User: The target is a DnaK suppressor protein-like N-terminal domain-containing protein from a Gammaproteobacteria bacterium: MSRDKEKISTEITELRKQRDSLRNRLEAIEQDYKKGLSADSEERAIQLENADVLEGIAKATAEELHRIEDRLSKLTDTLAE

The starting antibody Fv is: VH: EVQLVESGGGLVQPGGSLRLSCAASGFNFSKSNMSWVRQAPGKGLEWVATILADGDNTYYLDSVKGRFTISRDSSKNTLYLQMNSLRAEDTAVYYCAPIGIIPVDYWGQGTLVTVSS VL: DIQMTQSPSSLSASVGDRVTITCKASQNIRSSLAWYQQKPGKAPKTLIYLASFPYTGVPSRFSGSGSGTDFTLTISSLQPEDFATYFCLQQRSNPDTFGQGTKVEIK

A model of the two together, with the target as the first chain:
Amino acid sequence: MSRDKEKISTEITELRKQRDSLRNRLEAIEQDYKKGLSADSEERAIQLENADVLEGIAKATAEELHRIEDRLSKLTDTLAE
Amino acid sequence: EVQLVESGGGLVQPGGSLRLSCAASGFNFSKSNMSWVRQAPGKGLEWVATILADGDNTYYLDSVKGRFTISRDSSKNTLYLQMNSLRAEDTAVYYCAPIGIIPVDYWGQGTLVTVSS
Amino acid sequence: DIQMTQSPSSLSASVGDRVTITCKASQNIRSSLAWYQQKPGKAPKTLIYLASFPYTGVPSRFSGSGSGTDFTLTISSLQPEDFATYFCLQQRSNPDTFGQGTKVEIK
């Protein structure tokens, strides 16, 4: 394997680790998002603020995941040449 | 790869009961929130019930509360819907899916429930 | 409960047309909205999640926008395979609720 292909293969491996970590973070956010929402209006207001924070984190995580998946697609195509 | 297979549908009289099953494979069922969604013939989608991954938190469409019970068995990777006191308006194809704000876009093929005298 | 009102309920368009479908929520749902595509005899498929993020493998001609109460799905250049019914879904608050659907027919 050439030095260039070895560097690409190493970057792919690192990006896959990052992708898997981001997917795990999204999965944890999903589990928490609806958990514990109360019918009591006082507690619900606090839980809705937490849900807003979780939604924001989910959006930022999804943006990063999308960038990594695009980079992986390009690198995988390059390695196949 | 990922499969969701619904079963247990059929023809039943009003007031009758059915138990639907959804066998899941190829994804982390035990960490997924699971839902039943139904579609009456020629109509739109209607959410029916959700059970969270913890198995303790369940939510229902108002018109099915007290009649339907959603449950899961993580050791069998299976989701259930116990439907009692069935009515004609419950006639629909029933899908299981891990619906959430973060998609895992897998839906079963559906199972038909017909409630008719 | 949060009600989702979708418009139009149906439309006909030609290949290459720009198609716009809207959903209005009865309450602020921030960005907790998904768009689904359903072809006849098939289960639905996710197009867009969190109002604007395309799901894996979704063609770039599909885009979502909006937040709060007003949301839009746009197909920038309609293709023959886009004949389908489209649904929005809010997931901000239980119970989850779908819009009534928009049927897109190709002329």
């Amino acid at each position: 394997m050439s030095r260039d292909k070895e560097k690409i293969s190493t970057e792919i491996t690192e990006l896959r680790k990052q992708r898997d970590s981001l997917r795990n973070r999204l999965e944890a956010i999903e589990q928490d998002y609806k958990k514990g929402l109360s019918a009591d209006s006082e507690e619900r207001a606090i839980q809705l603020e937490n849900a807003d924070v979780l939604e924001g984190i989910a959006k930022a995580t999804a943006e990063e995941l999308h960038r990594i998946e695009d980079r992986l697609s390009k690198l995988t195509d390059t390695l196949a040449e | 790869e990922v499969q969701l297979v619904e079963s247990g549908g059929g023809l039943v009289q009003p007031g009758g009961s059915l138990r639907l099953s959804c066998a899941a494979s190829g994804f982390n069922f035990s960490k997924s929130n699971m839902s039943w969604v139904r579609q009456a013939p020629g109509k739109g989608l209607e959410w029916v019930a959700t059970i969270l991954a913890d198995g303790d938190n369940t939510y229902y469409l108002d018109s099915v509360k007290g009649r339907f019970t959603i449950s899961r068995d993580s050791s069998k990777n299976t989701l259930y819907l116990q439907m009692n006191s069935l009515r004609a308006e419950d006639t629909a194809v029933y899908y299981c899916a891990p619906i959430g704000i973060i998609p895992v876009d897998y839906w079963g093929q559906g199972t038909l429930v017909t409630v008719s005298s | 409960d949060i009600q989702m009102t979708q418009s139009p309920s149906s439309l006909s368009a030609s290949v290459g047309d720009r198609v716009t479908i809207t959903c209005k929520a009865s309450q602020n749902i921030r960005s907790s909205l998904a768009w689904y595509q359903q072809k006849p005899g098939k289960a639905p498929k996710t197009l867009i999640y969190l109002a604007s993020f395309p799901y894996t493998g979704v063609p770039s001609r599909f885009s979502g926008s909006g937040s709060g109460t007003d949301f839009t799905l746009t197909i920038s250049s309609l293709q023959p395979e886009d004949f389908a019914t489209y649904f929005c879904l809010q997931q901000r608050s239980n119970p989850d609720t779908f819009g009534q659907g928009t049927k897109v027919e190709i002329k």

Where is the site?

Model: It spans helical stretches around Arg23–Gln31 and Gln47–His66, plus loop residues from Tyr33 to Ser38. H: and L: mark the antibody's heavy and light chains, each numbered sequentially; unprefixed residues are the target's. All structures and binding effects here are computed predictions, not measurements.

User: What does H:N57D/H:I101D do?

Model: It is predicted to weaken binding greatly. H:Ile101 in CDR-H3 rests against Tyr33 and makes a backbone hydrogen bond to Glu30, whose charge might repel an aspartate. H:Asn57 has no steady partner. The variant cannot be placed reliably, so the cause is uncertain.

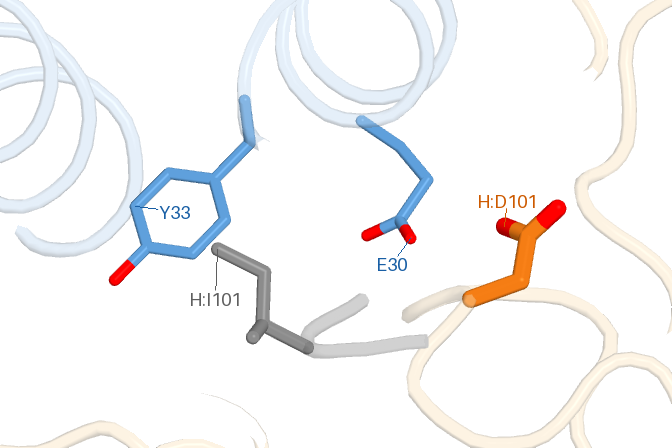
H:I101D overlaid on the earlier pose near Glu30 and Tyr33, with the old side chain gray, the new orange and target residues blue. Throughout, dashed lines are the polar contacts of just the one model drawn; the description keeps to bonds found in a majority of the models.

User: And H:S32K/L:T56S?

Model: This is a better predicted binder and becomes the best design so far. In CDR-H1, lysine replaces an unengaged serine and forms a salt bridge with Glu27, the likely gain. L:56 merely trades grazing Glu69 for grazing Arg23.

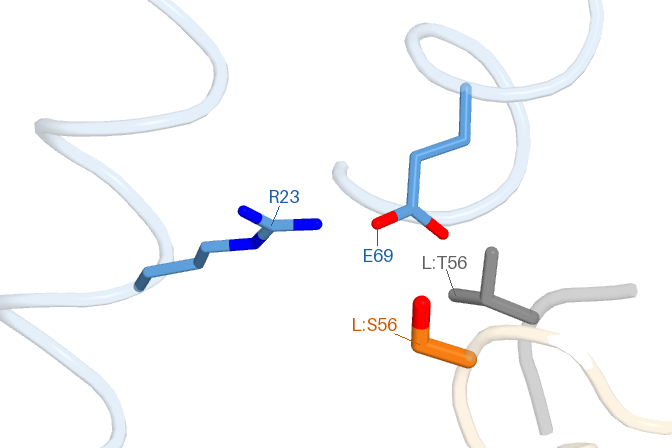
L:T56S with Arg23 and Glu69.

User: What about L:F53Y/L:R92M?

Model: The predicted effect is negative. L:Tyr53 keeps the CDR-L2 packing and adds a hydrogen bond to Lys59's backbone, but uncharged methionine forfeits the CDR-L3 salt bridge to Asp52. H:Ile102 also loses Glu30.

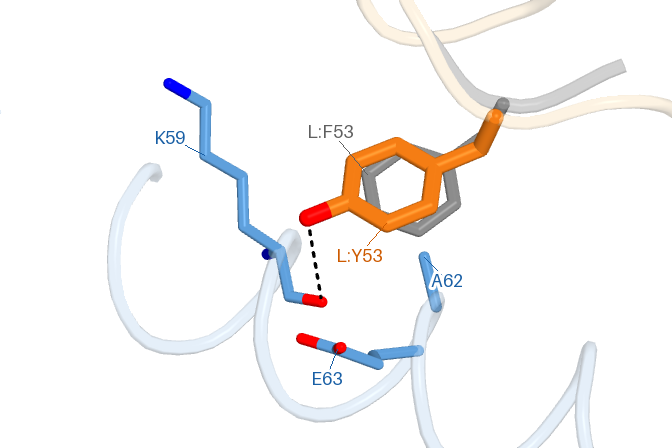
L:F53Y with Lys59, Ala62 and Glu63.

User: H:G100R/L:L50F?

Model: It is expected to hurt badly, and no dependable pose emerges. H:Gly100 skirts Glu30, while L:Leu50 fits against Ala58 and Lys59. Either larger replacement could crowd the interface.

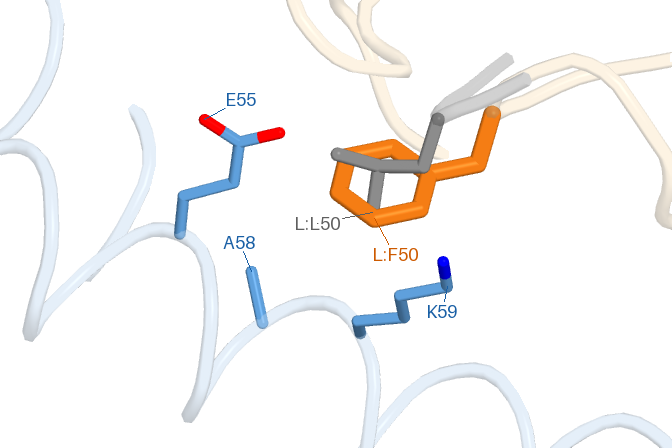
L:L50F with Glu55, Ala58 and Lys59.

User: How does H:I101V/L:R30K fare?

Model: It is a poorer predicted binder. The shorter valine packs on Glu30 instead of Tyr33, and H:Ile102 loses Glu30. In CDR-L1, lysine lies against Glu55 without arginine's bridge to Asp52, suggesting that charge alone is insufficient there.

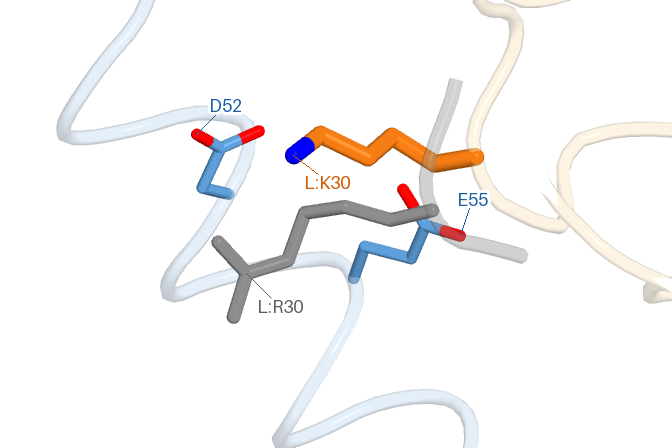
L:R30K with Asp52 and Glu55.

User: And H:Y59T/H:G100K/L:S93F?

Model: Predicted binding is essentially unchanged, so the changes are not kept. H:Lys100 bridges to Glu27 and Glu30, but H:Thr59 drops tyrosine's backbone bonds to Lys34 and Leu37, and H:Ile102 loses Glu30. L:93 touches Leu48 either way. Gains and losses may cancel.

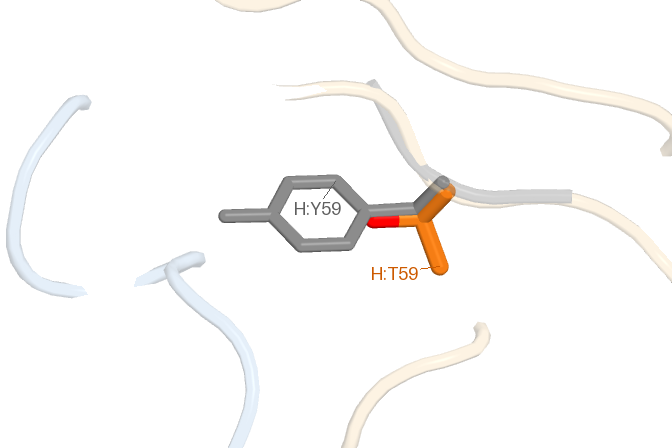
H:Y59T, with the old binder overlaid on the new pose and no target residue near enough to draw.

User: What does L:F53Y/L:D96S do?

Model: The predicted effect is neutral, and neither change stays. Tyrosine packs as phenylalanine does, and serine replaces the Lys34 salt bridge with a hydrogen bond. Tyrosine's apparent harmlessness points toward L:R92M in the earlier pairing.

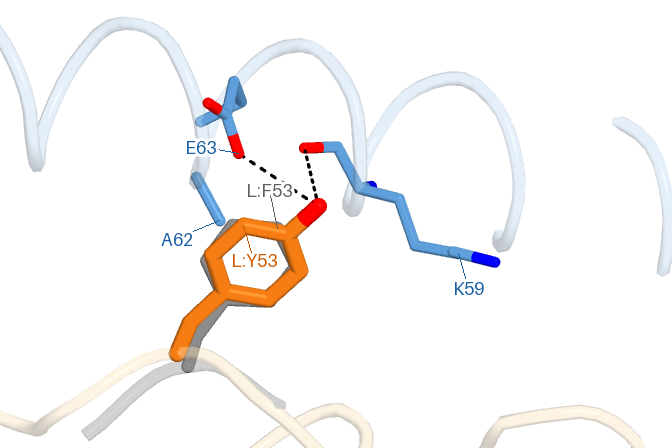
L:F53Y with Lys59, Ala62 and Glu63.

User: H:K32Y/L:Q91L?

Model: It is predicted to strengthen binding and becomes the best design so far. H:Tyr32 hydrogen-bonds to Glu27, so a positive charge seems unnecessary there. L:91 still only brushes Tyr33 and Lys34, and H:Tyr59 loses its bond to Lys34. These contacts do not explain the gain.

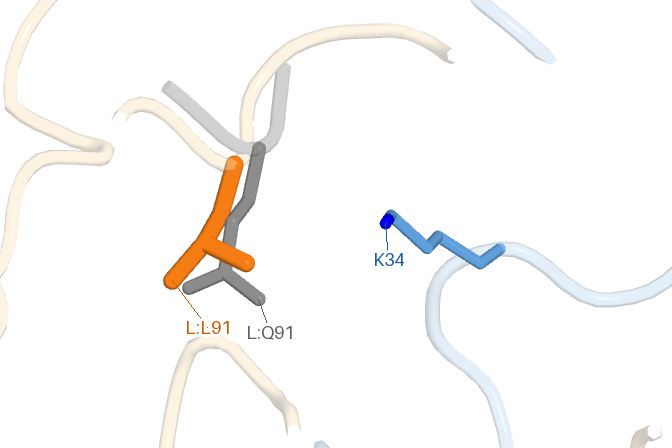
L:Q91L with Lys34.

User: What about H:N33V/H:N57I/L:S31L?

Model: This is a much poorer predicted binder. Valine gains packing on Glu30 and Gln31, and isoleucine on Lys35. However, L:Leu31 loses serine's hydrogen bonds to Glu55 and Lys59, and H:Tyr32 loses its bond to Glu27. Added hydrophobic contact apparently cannot replace these polar links.

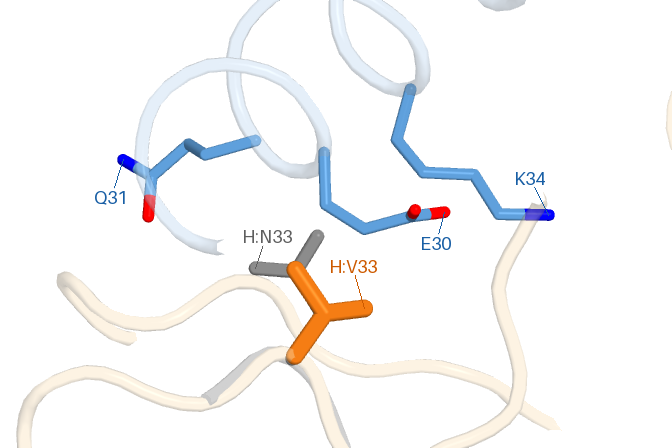
H:N33V near Glu30, Gln31 and Lys34, with the old binder overlaid on the new pose.

User: And H:G100S/L:R30Y/L:F53S?

Model: The predicted effect is strongly negative. Tyrosine cannot reproduce L:Arg30's salt bridges to Asp52 and Glu55, L:53 gives up the ring covering Lys59, Ala62 and Glu63, and H:100 grows beside Glu30. Without a trustworthy pose, blame stays unassigned.

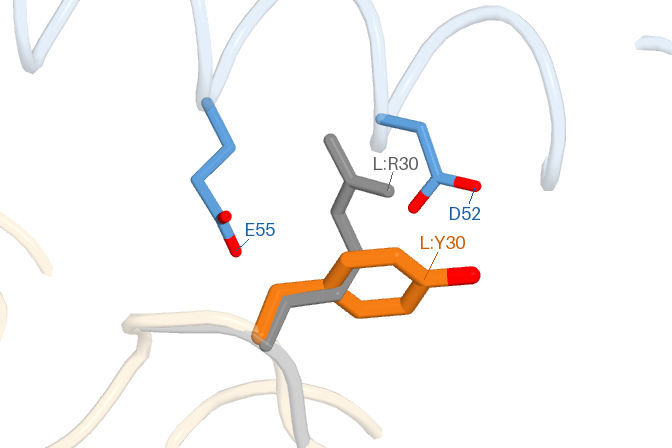
L:R30Y overlaid on the earlier pose near Asp52 and Glu55.

User: How about H:I99V/L:D96M?

Model: It is expected to hurt. H:99 remains marginal beside Glu30, while methionine offers Lys34 neither aspartate's charge nor serine's hydroxyl. That lost pairing is the likelier cause.

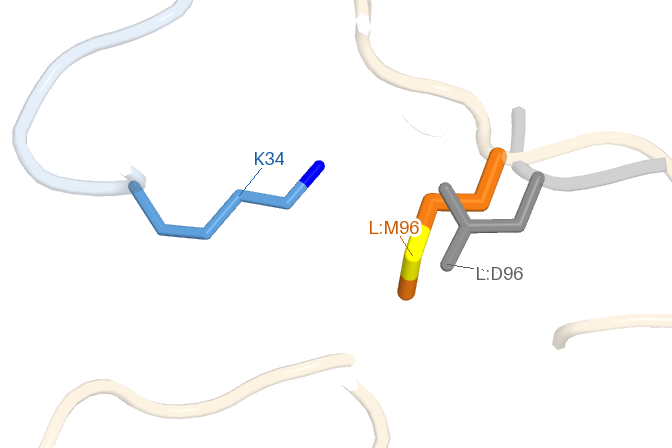
L:D96M with Lys34.

User: L:S31P/L:Y49N?

Model: It is predicted to weaken binding sharply, leaving the pose unresolved. Proline lacks the backbone NH and hydroxyl available to L:Ser31 for bonding with Glu55 and Lys59. Asparagine removes the framework ring lying on Ala62. Either could matter.

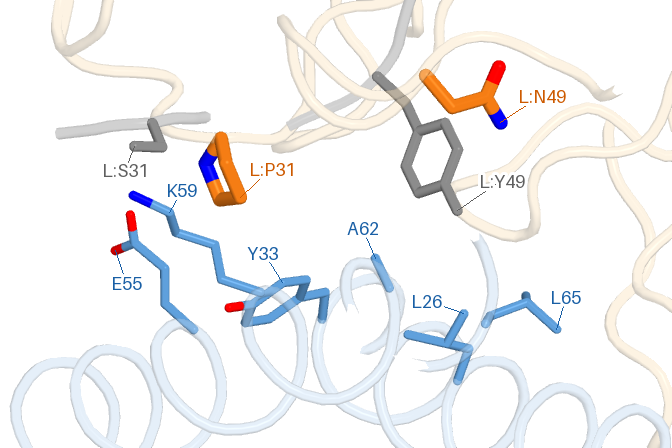
L:S31P/L:Y49N with target residues including Glu55, Lys59 and Ala62.

User: What does H:Y32N/L:R92H do?

Model: It gives a poorer predicted binder. The antibody shifts: H:Asn32 bonds to Glu49 instead of Glu27, and L:His92 meets Gln31 instead of bridging to Asp52. The longer originals may help hold it in register.

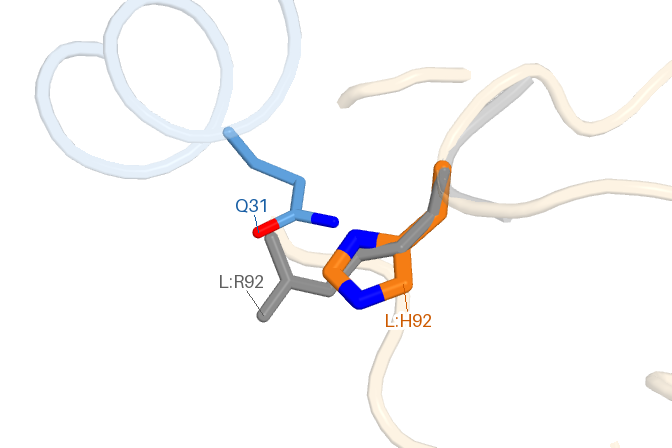
L:R92H near Gln31, with the old binder overlaid on the new pose.

User: And H:I101P/L:R30Y?

Model: The predicted effect is very negative. Proline cannot donate a backbone hydrogen bond to Glu30, and tyrosine removes the charge facing Asp52 and Glu55. Both are plausible causes, but no reliable pose supports either.

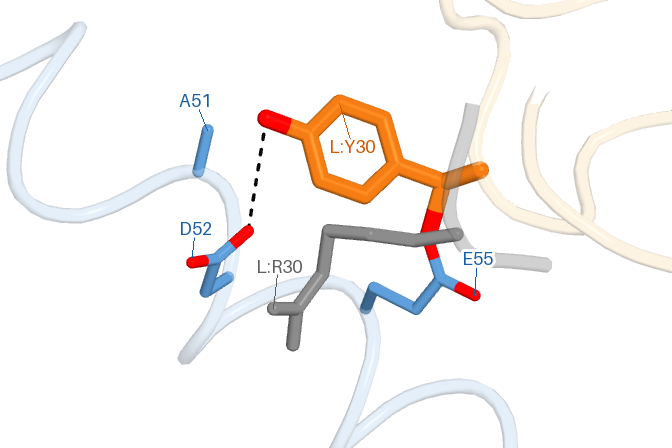
L:R30Y with Ala51, Asp52 and Glu55.

User: H:N57E/L:D96G?

Model: It is predicted to weaken binding. The CDR-H2 glutamate only skims Gly36 and Leu37, while glycine loses the Lys34 salt bridge. This again suggests that L:96 benefits from a polar side chain.

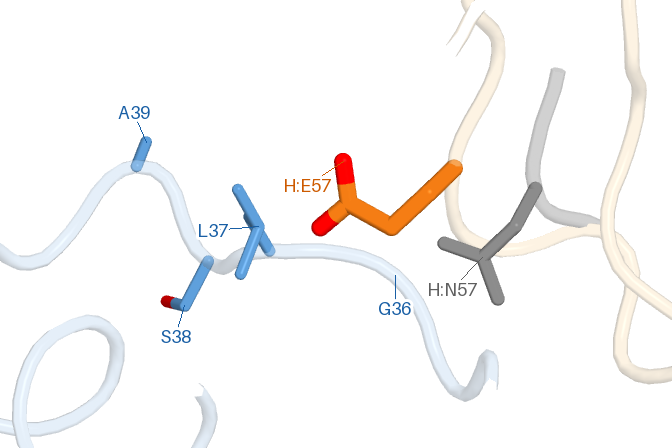
H:N57E with Gly36, Leu37, Ser38 and Ala39.

User: What about H:Y32T/L:L50P?

Model: It is expected to hurt considerably, and the placement is uncertain. Threonine may be too short to reach Glu27, while proline could distort CDR-L2 and lose leucine's fit against Ala58 and Lys59.

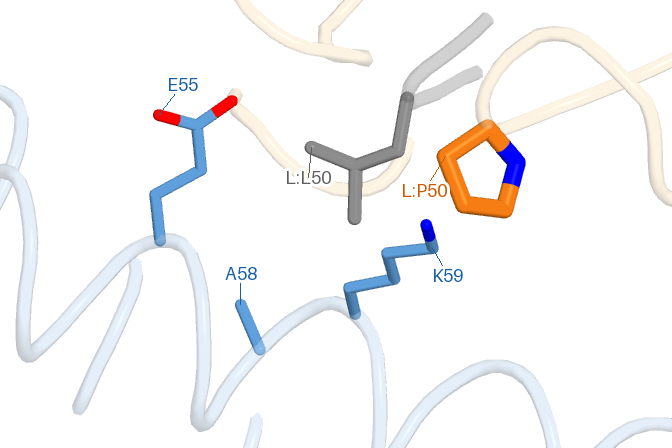
L:L50P with Glu55, Ala58 and Lys59.

User: And H:Y32K/L:L50R/L:F53L?

Model: This is a far poorer predicted binder. H:Lys32 bridges to Glu27 and L:Arg50 to Glu55, but the pose moves. L:50 leaves Ala58 and Lys59, L:Leu53 slides toward His66, and the CDR-H3 isoleucines lose their usual holds on Tyr33 and Glu30. The salt bridges seem not to repay that disruption.

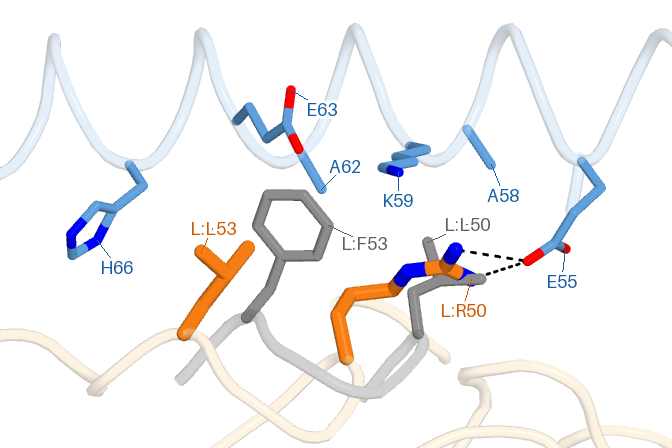
L:L50R/L:F53L with target residues including Glu55, Lys59, Ala62 and His66.

User: How does H:T58K/H:Y59G/L:F53S fare?

Model: It is expected to help and becomes the best design so far. All the new residues touch the target only lightly: H:59 loses its backbone bonds to Gly36 and Leu37, and L:53 its helix packing. Yet H:Leu52 and H:Asn57 now pack on Leu37, and H:Asp54 bridges to Lys34. Removing bulk may let CDR-H2 settle against the loop, though no single change can be credited.

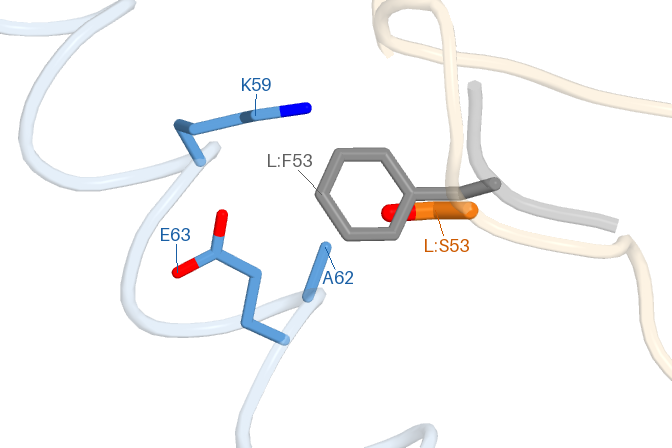
L:F53S with Lys59, Ala62 and Glu63.

User: Which design is best overall?

Model: That last one, carrying H:S32Y/H:T58K/H:Y59G/L:F53S/L:T56S/L:Q91L. It is a far better predicted binder than the start, with moderate confidence in its interface.

Its sequence is: VH: EVQLVESGGGLVQPGGSLRLSCAASGFNFSKYNMSWVRQAPGKGLEWVATILADGDNKGYLDSVKGRFTISRDSSKNTLYLQMNSLRAEDTAVYYCAPIGIIPVDYWGQGTLVTVSS VL: DIQMTQSPSSLSASVGDRVTITCKASQNIRSSLAWYQQKPGKAPKTLIYLASSPYSGVPSRFSGSGSGTDFTLTISSLQPEDFATYFCLQLRSNPDTFGQGTKVEIK

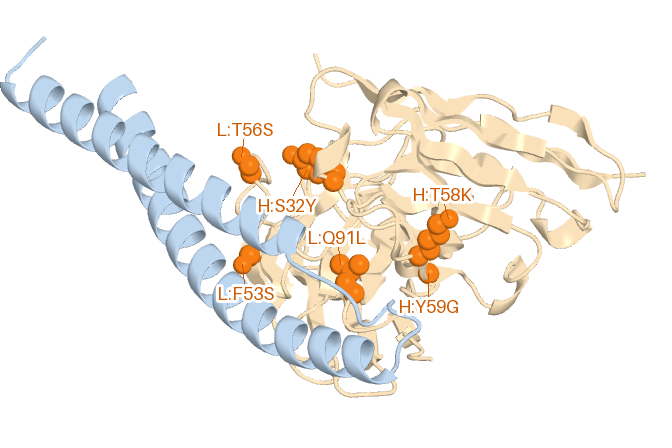
The final complex, with the target pale blue, the binder pale orange and changed side chains as orange spheres.

User: What does this target want from a binder?

Model: The predictions favor long polar partners for its acidic residues: arginines at L:30 and L:92 for Asp52, and tyrosine or lysine at H:32 for Glu27. Serine at L:31 suits Glu55 and Lys59. The loop's lysines pair with aspartate at H:54 and with a polar L:96, whose aspartate ends up at Lys35.

They also favor hydrophobic packing: isoleucines at H:101 and H:102 against Tyr33 and Leu26, with backbones bonding to Glu30; leucine at L:50 against Ala58 and Lys59; and tyrosine at L:49 on Ala62. The rings at H:59 and L:53 appear dispensable in the final combination.

Most of this is inferred from combined changes. With that caution, avoid prolines at contact positions, an acidic H:101, bulkier residues at L:50, and new contacts gained at the cost of the hold on Glu30, Asp52 and Glu55.